Minibinder design against a bacterial acyl-CoA thioesterase

The target is a bacterial acyl-CoA thioesterase.

Target sequence: MIKVSDSYTEMTELVLPNDTNSLGNLLGGKLMFWIDICAAISAMRVTKIVCVTAGVDDLIFLAPIRLGDAVKLKAIVNRTFNSSLEVGVDVYAENMSTGEIRHSNSAYLTFVCVDKQGKPIPVPEVSPISPDEKRKFDGALHRREERLRKKEILQRQSS

Starting binder: MSSEEAIKLARELKDSMFEYLDEYEQNNADTEEGEEKAVELAAEVQKFFNEVAEELLERIYDSQ

Computed backbone of the complex, before any changes:
Amino acid sequence: MIKVSDSYTEMTELVLPNDTNSLGNLLGGKLMFWIDICAAISAMRVTKIVCVTAGVDDLIFLAPIRLGDAVKLKAIVNRTFNSSLEVGVDVYAENMSTGEIRHSNSAYLTFVCVDKQGKPIPVPEVSPISPDEKRKFDGALHRREERLRKKEILQRQSS
Amino acid sequence: MSSEEAIKLARELKDSMFEYLDEYEQNNADTEEGEEKAVELAAEVQKFFNEVAEELLERIYDSQ
Repeated sequence: MIKVSDSYTEMTELVLPNDTNSLGNLLGGKLMFWIDICAAISAMRVTKIVCVTAGVDDLIFLAPIRLGDAVKLKAIVNRTFNSSLEVGVDVYAENMSTGEIRHSNSAYLTFVCVDKQGKPIPVPEVSPISPDEKRKFDGALHRREERLRKKEILQRQSS
Repeated sequence: MSSEEAIKLARELKDSMFEYLDEYEQNNADTEEGEEKAVELAAEVQKFFNEVAEELLERIYDSQ
């Protein structure tokens, strides 16, 4: 049994001029790219195999991240299912002039695990230990169930 | 479509989504209003990605 903490991954990036729009804010696609990489590494620490991003929830810019900020991304696998897993990513921005740190974003990414031929393969189970890890573990199931409910509603409306 | 082809397309769609959002923002976020529209667009593109990626990877998703 793998602990969810074994998947913990950090990335730190400095926001450079080429990473920003003309207002000096971090480009949204650039942030999404960093989030996806951090999450993928976290997932691969559990799976040891190729992971494919199958969904991204709540990846919305809650507050601007500025030129010159240090951005810390923290990823952890919240829960595994048979052939997929959910990774939670928290994004923090540090203002390097003041030292003030803001929690700028959260995101949940769903990965599916496949062999070299693209066939789904079993993902190891993970164990949450701390109260926070247990809340994230339970939350991952709820988010999965909600996605399935929304899919069923949309399919009925489309038919 | 094979599972291999579906995975390739999902990855290409994801990469295209990131590039599209950056291009839009670089061209339109020179005002606060433009930046707000870019955030709204990012939410819609994320939803679109989820729907298409789910369709492309449905066999994998359903095995769970």

All structures and binding outcomes here come from computational prediction, not from measurement.

1. The short version for binder replacements E4→D and F49→W: likely much worse binding than the starting design, which remains the current lead. Position 4, on helix 1, only grazes the target either way. On helix 2, F49 rests against target T53, and the larger tryptophan also reaches M32, D36, V56 and L109. Meanwhile binder I7, R11 and K14 lose packing, so the extra bulk may wedge helix 1 away.

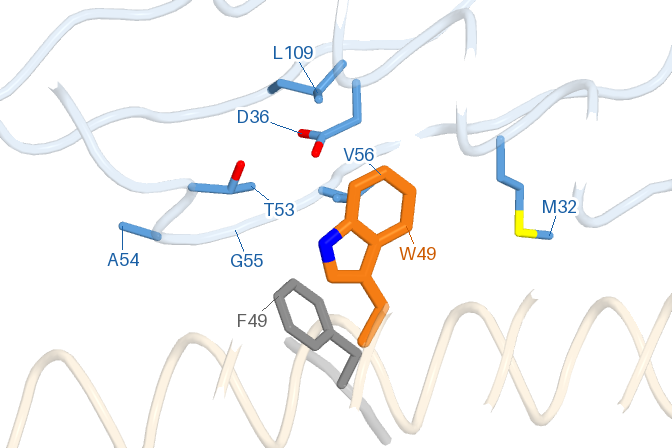
F49→W near target M32, D36, T53 and V56, with the old side chain gray, the new one orange and target residues blue. Here and below, any dashes link polar atoms that lie close in one sampled model; a bond that most other predictions lack is treated as absent in the text.

2. What F18→D with I60→E does to predicted binding is weaken it sharply. F18 on helix 1 covers target G29, M32, F33 and D36, while I60 on helix 2 lies against V112, V114 and P120. The variant has no reliable pose, plausibly because both largely nonpolar patches now face a negative charge.

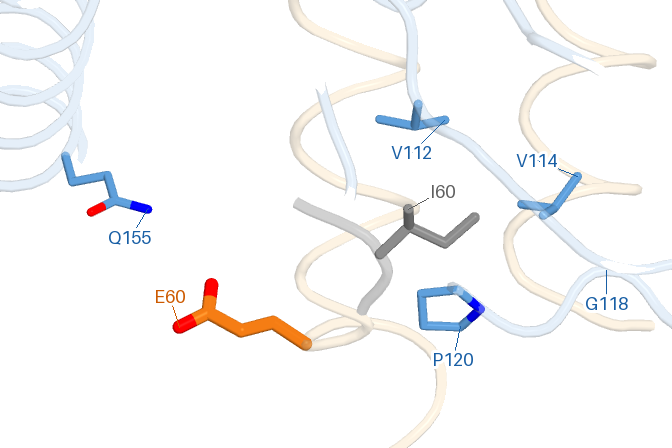
I60→E, overlaid on the earlier pose, near target V112, V114 and P120.

3. The predicted outcome of E58→F with Q64→R is no real change in binding, and the lead stays. Position 58 on helix 2 only brushes target K151 with either side chain. The terminal residue trades glancing contact with target N82 and S83 for a backbone hydrogen bond to R144. Both positions seem peripheral.

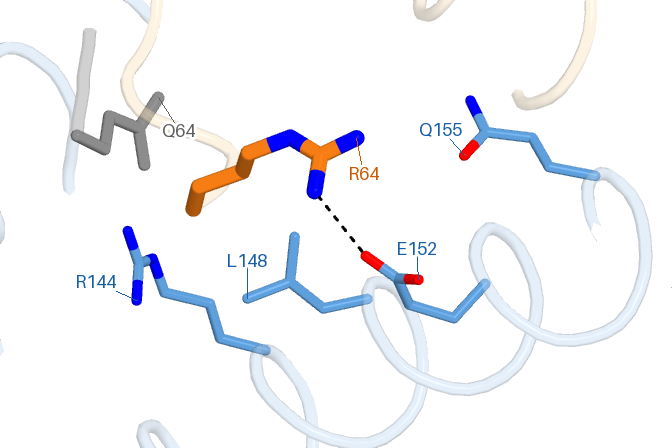
Q64→R near target R144 and L148, with the old binder overlaid on the new pose.

4. The model suggests that E32→D with F49→V leaves affinity far lower than before. Binder E32, on helix 2, hardly meets target L23, so losing the F49 ring against target T53 is the likelier cause, though it is not isolated. No dependable pose emerges.

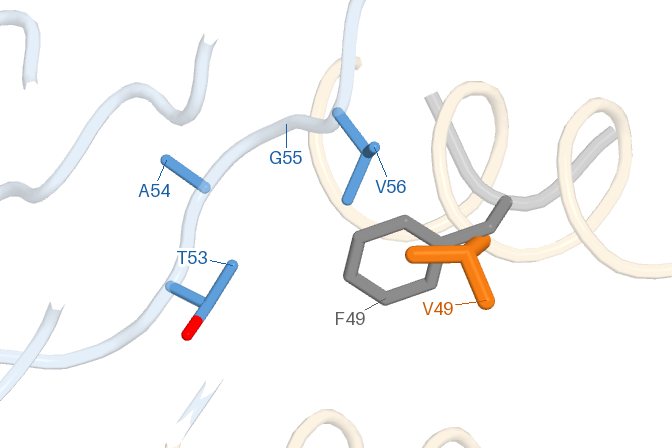
F49→V beside target T53, A54, G55 and V56.

5. The short version for T31→M with E32→L: likely much worse binding. Binder loop residue T31 and its neighbor E32 both skim target L23. Methionine finds no stable partner, and leucine only skims N25. The binder shifts, and its I7 leaves target V52 and V114 for V50. The weak local contacts do not explain this movement.

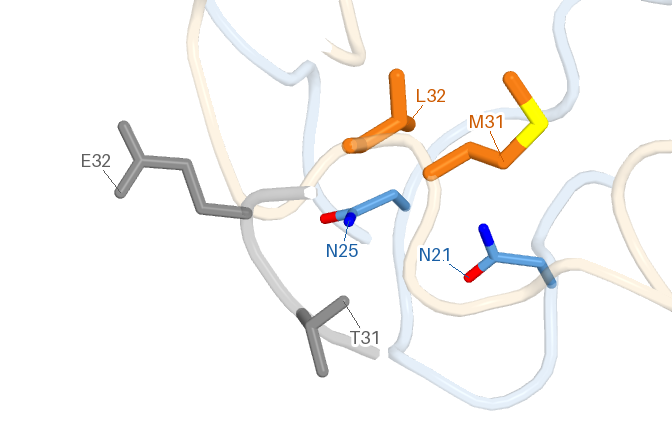
T31→M and E32→L near target N21 and N25, with the old binder overlaid on the new pose.

6. What F18→L with A53→L does to modelled binding is weaken it greatly. The model cannot place this variant with confidence. Leucine keeps position 18 nonpolar but lacks the flat ring that spans target M32 and F33. On helix 2, binder A53 sits against target A54, where a larger side chain may not fit.

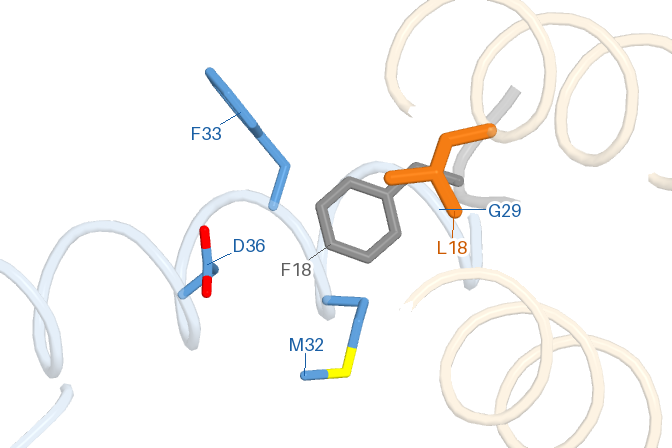
F18→L near target G29, M32, F33 and D36.

7. The computed outcome of E4→L with A53→E is a large loss of binding. Binder E4 makes only slight contact with target Q117. Glutamate at 53 brings bulk and charge to the close contact with target A54, which could account for the lack of a settled pose, although E4→L may contribute.

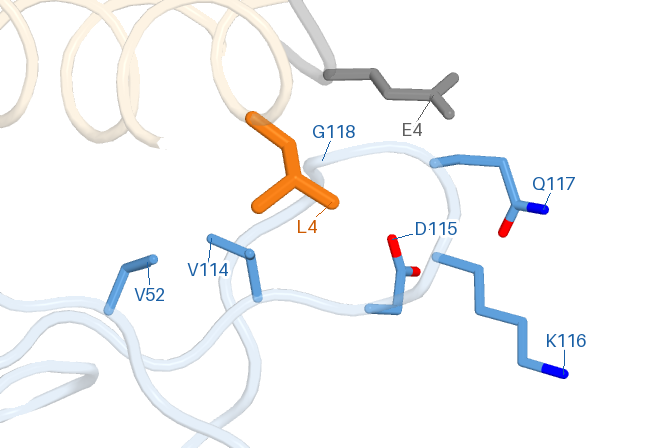
E4→L near target K116, Q117 and G118.

8. The model suggests that A29→E with A43→K leaves affinity much lower. A29, in the loop between the binder's helices, nestles against target N21 and makes a backbone hydrogen bond to S22. A43 on helix 2 has no lasting target contact. The pose becomes uncertain, perhaps because a long side chain disturbs the loop's approach.

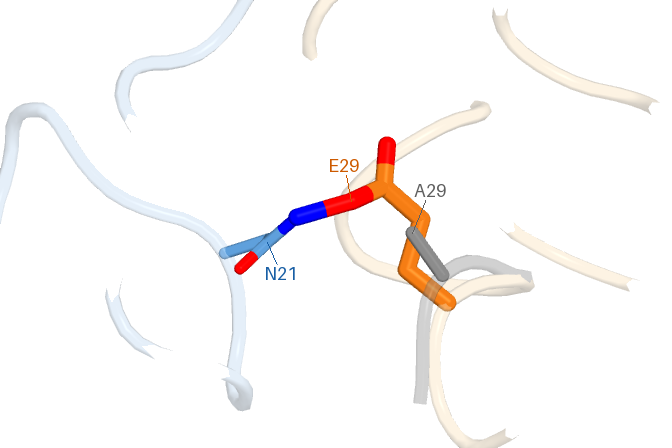
A29→E beside target N21.

9. The short version for A29→Q with D30→H: likely far worse binding. Binder D30 only grazes target S22 and L23, and the variant has no trustworthy pose. Glutamine is neutral, so if position 29 is responsible both here and in variant 8, size is a better explanation than charge.

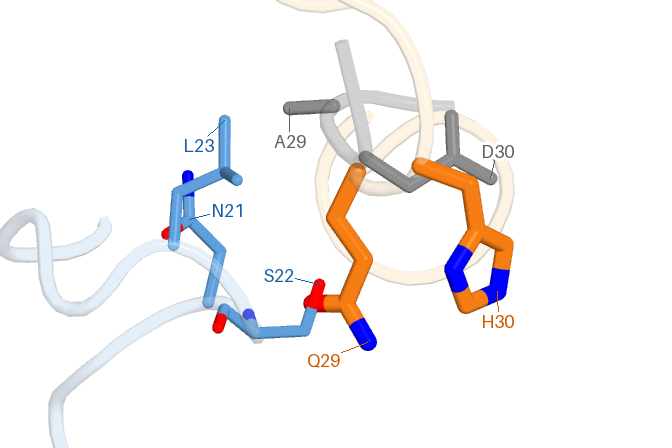
A29→Q and D30→H near target N21, S22 and L23.

10. What I7→L with D22→N does to predicted binding is weaken it markedly. On helix 1, leucine retains the packing of I7 against target V52 and V114 but misses G118. Asparagine preserves the hydrogen bonds from D22 to the backbone of target G29 and K30, but lacks the negative charge that generally suits the start of a helix. Binder I60 and Y61 also lose packing, so these modest changes may alter how the helices sit.

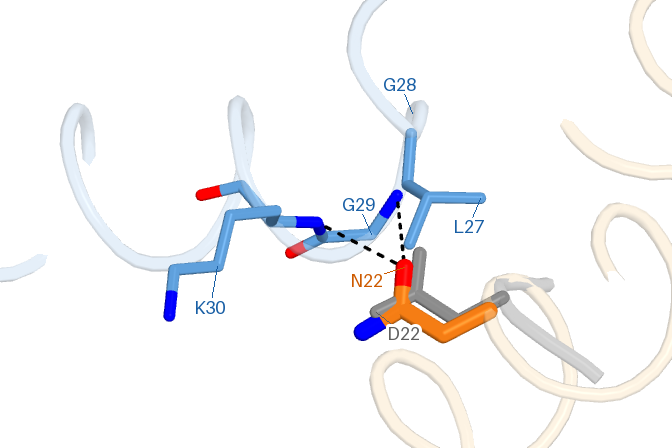
D22→N near target L27, G28, G29 and K30.

11. The predicted outcome of A42→P with E54→L is a steep loss of binding. Both lie on helix 2, A42 against target F61 and E54 against target K151. No convincing pose remains. Proline tends to break a helix, and leucine removes a negative charge beside a lysine, so either could be responsible.

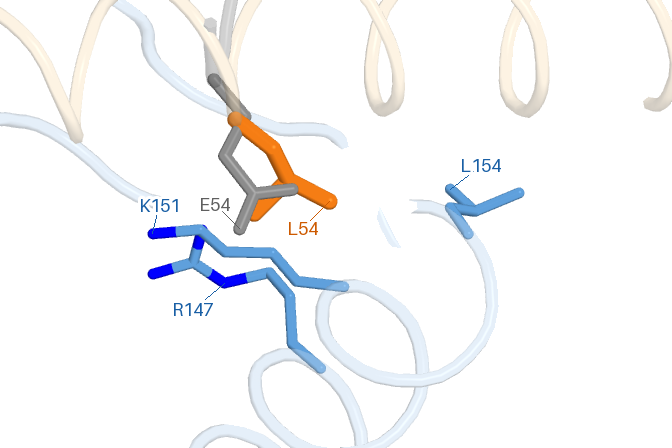
E54→L near target R147, K151 and L154.

12. The model suggests that F49→S with I60→A leaves affinity far below that of the current lead. Both replacements shrink large nonpolar side chains, one facing target T53 and the other V112, V114 and P120. The binder finds no reliable placement, probably because too little packing surface remains.

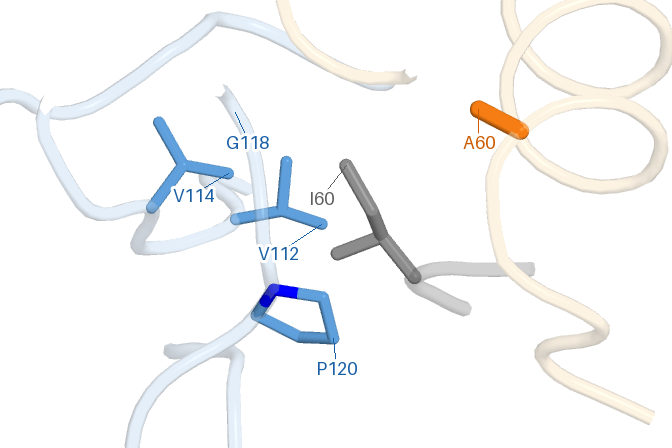
I60→A, overlaid on the earlier pose, near target V112, V114 and P120.

13. The short version for E35→Y with I60→L: likely better binding, and this variant becomes the current lead. Early in helix 2, tyrosine gives up the hydrogen bonds from E35 to target N21 and N25, keeps contact with L23 and reaches P64. L60 still covers target V112, V114 and P120 and adds a backbone hydrogen bond to S83. Either the new ring contact or the adjusted helix end could supply the gain.

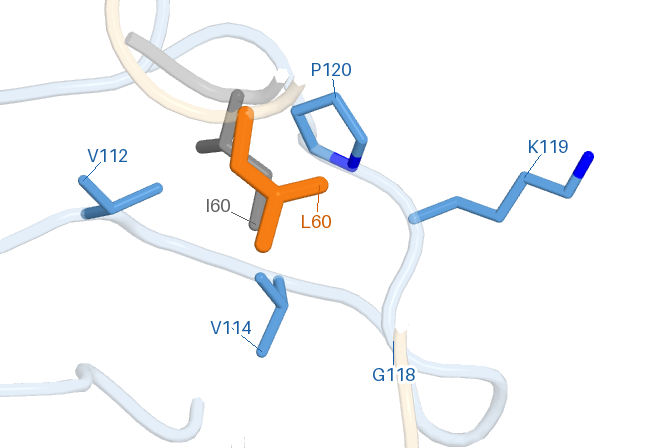
I60→L near target V112, V114 and P120.

14. What L21→I with Y35→Q does to predicted binding is strengthen it, making a new lead that also carries L60. On helix 1, L21 touches target M32, whereas isoleucine also fits against G28 and G29. Q35 leaves target P64 but restores the hydrogen bonds to N21 and N25 without glutamate's charge. Closer packing and polar pairing may both help.

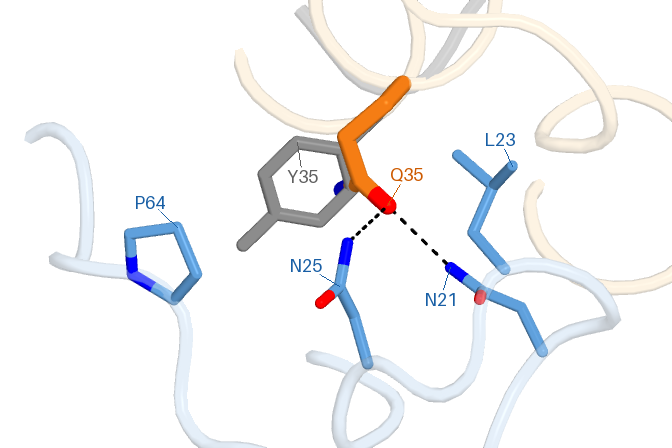
Y35→Q near target N21, L23, N25 and P64.

15. The computed outcome of S3→Q with E4→L is a large loss of binding against the current lead. At the start of helix 1, position 3 still meets target G118, and L4 adds G118 to the Q117 contact that E4 makes. Farther along, binder M17 loses target M32. These small differences do not readily explain so large a drop.

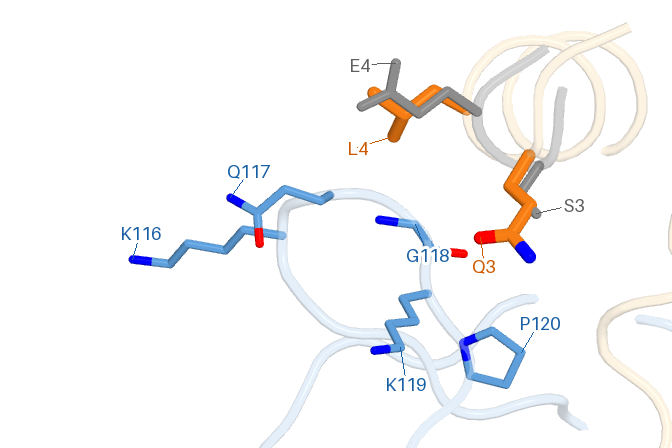
S3→Q and E4→L near target K116, Q117 and G118.

16. The model suggests that K14→H with Y61→V leaves affinity lower than before. On helix 1, histidine still touches target D36 and T53 but loses the salt bridge from K14 to D36, and binder F18 also loses contact with D36. In the binder's tail, valine scarcely reaches target V112, on which Y61 rests. Lost charge pairing and shorter reach are both plausible causes.

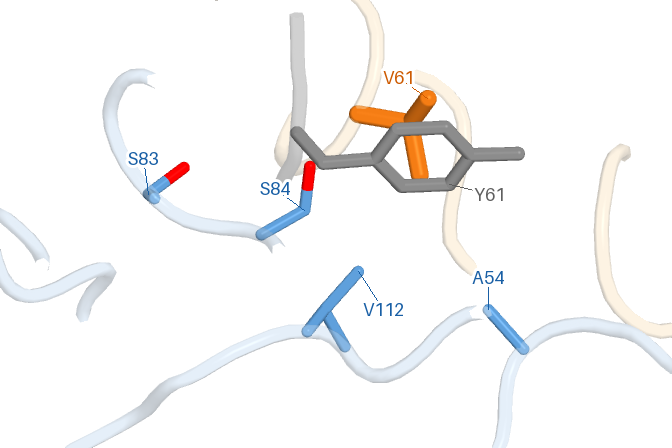
Y61→V near target A54, S83, S84 and V112.

17. The short version for D22→H with A29→F: likely far worse binding, with no dependable pose. Histidine may be unable to reproduce the hydrogen bonds from binder D22 to the backbone of target G29 and K30. Phenylalanine again enlarges the small residue beside target N21.

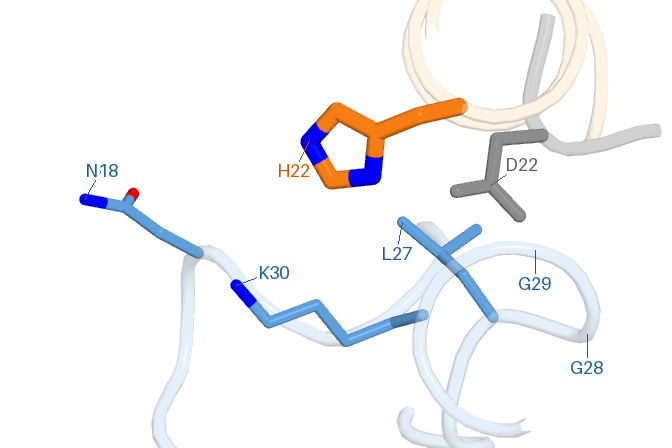
D22→H near target L27, G28, G29 and K30.

The best design overall is variant 14, which carries L21→I, E35→Q and I60→L and is predicted to bind far better than the starting binder, with a confidently modelled interface.

Final binder: MSSEEAIKLARELKDSMFEYIDEYEQNNADTEEGQEKAVELAAEVQKFFNEVAEELLERLYDSQ

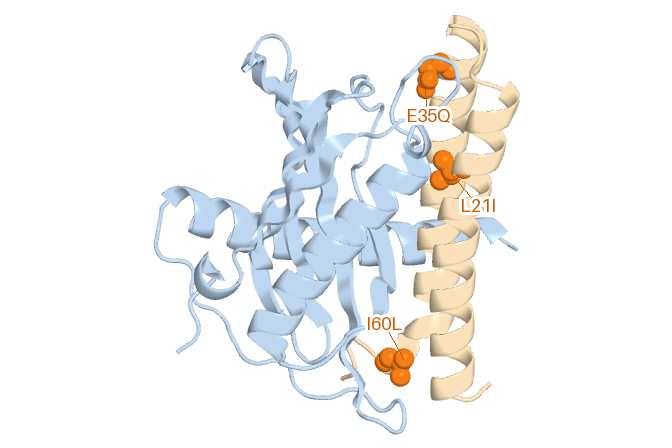
The final complex, with the target pale blue, the binder pale orange and side chains that differ from the start as orange spheres.

The predictions favor a binder that combines close nonpolar packing with well-placed polar groups. Because replacements come in pairs, each individual preference is an inference. On the target helix around M32 and F33, they favor an aromatic binder F18 and a branched I21, flanked by positive K14 against target D36 and negative D22 against the backbone of G29 and K30. On the target strands, they favor binder I7 against V52 and V114, F49 against T53, a small A53 against A54, and an aromatic Y61 against V112.

At the target loop from N21 to N25, the predictions favor a small binder A29 and a hydrogen-bonding Q35, although tyrosine also appears in an improved variant. Binder position 60 suits leucine, whose backbone hydrogen bond to target S83 persists in the final model even though its earlier packing does not. That model also pairs binder E58 and D62 with target K151 and R144.

The predictions argue against charge at binder positions 18 and 60, shrinking either of them, enlarging 29 or 53, making 49 either larger or smaller, replacing D22, and putting proline within helix 2. Added contacts alone do not signal better predicted binding, as W49 and L4 illustrate.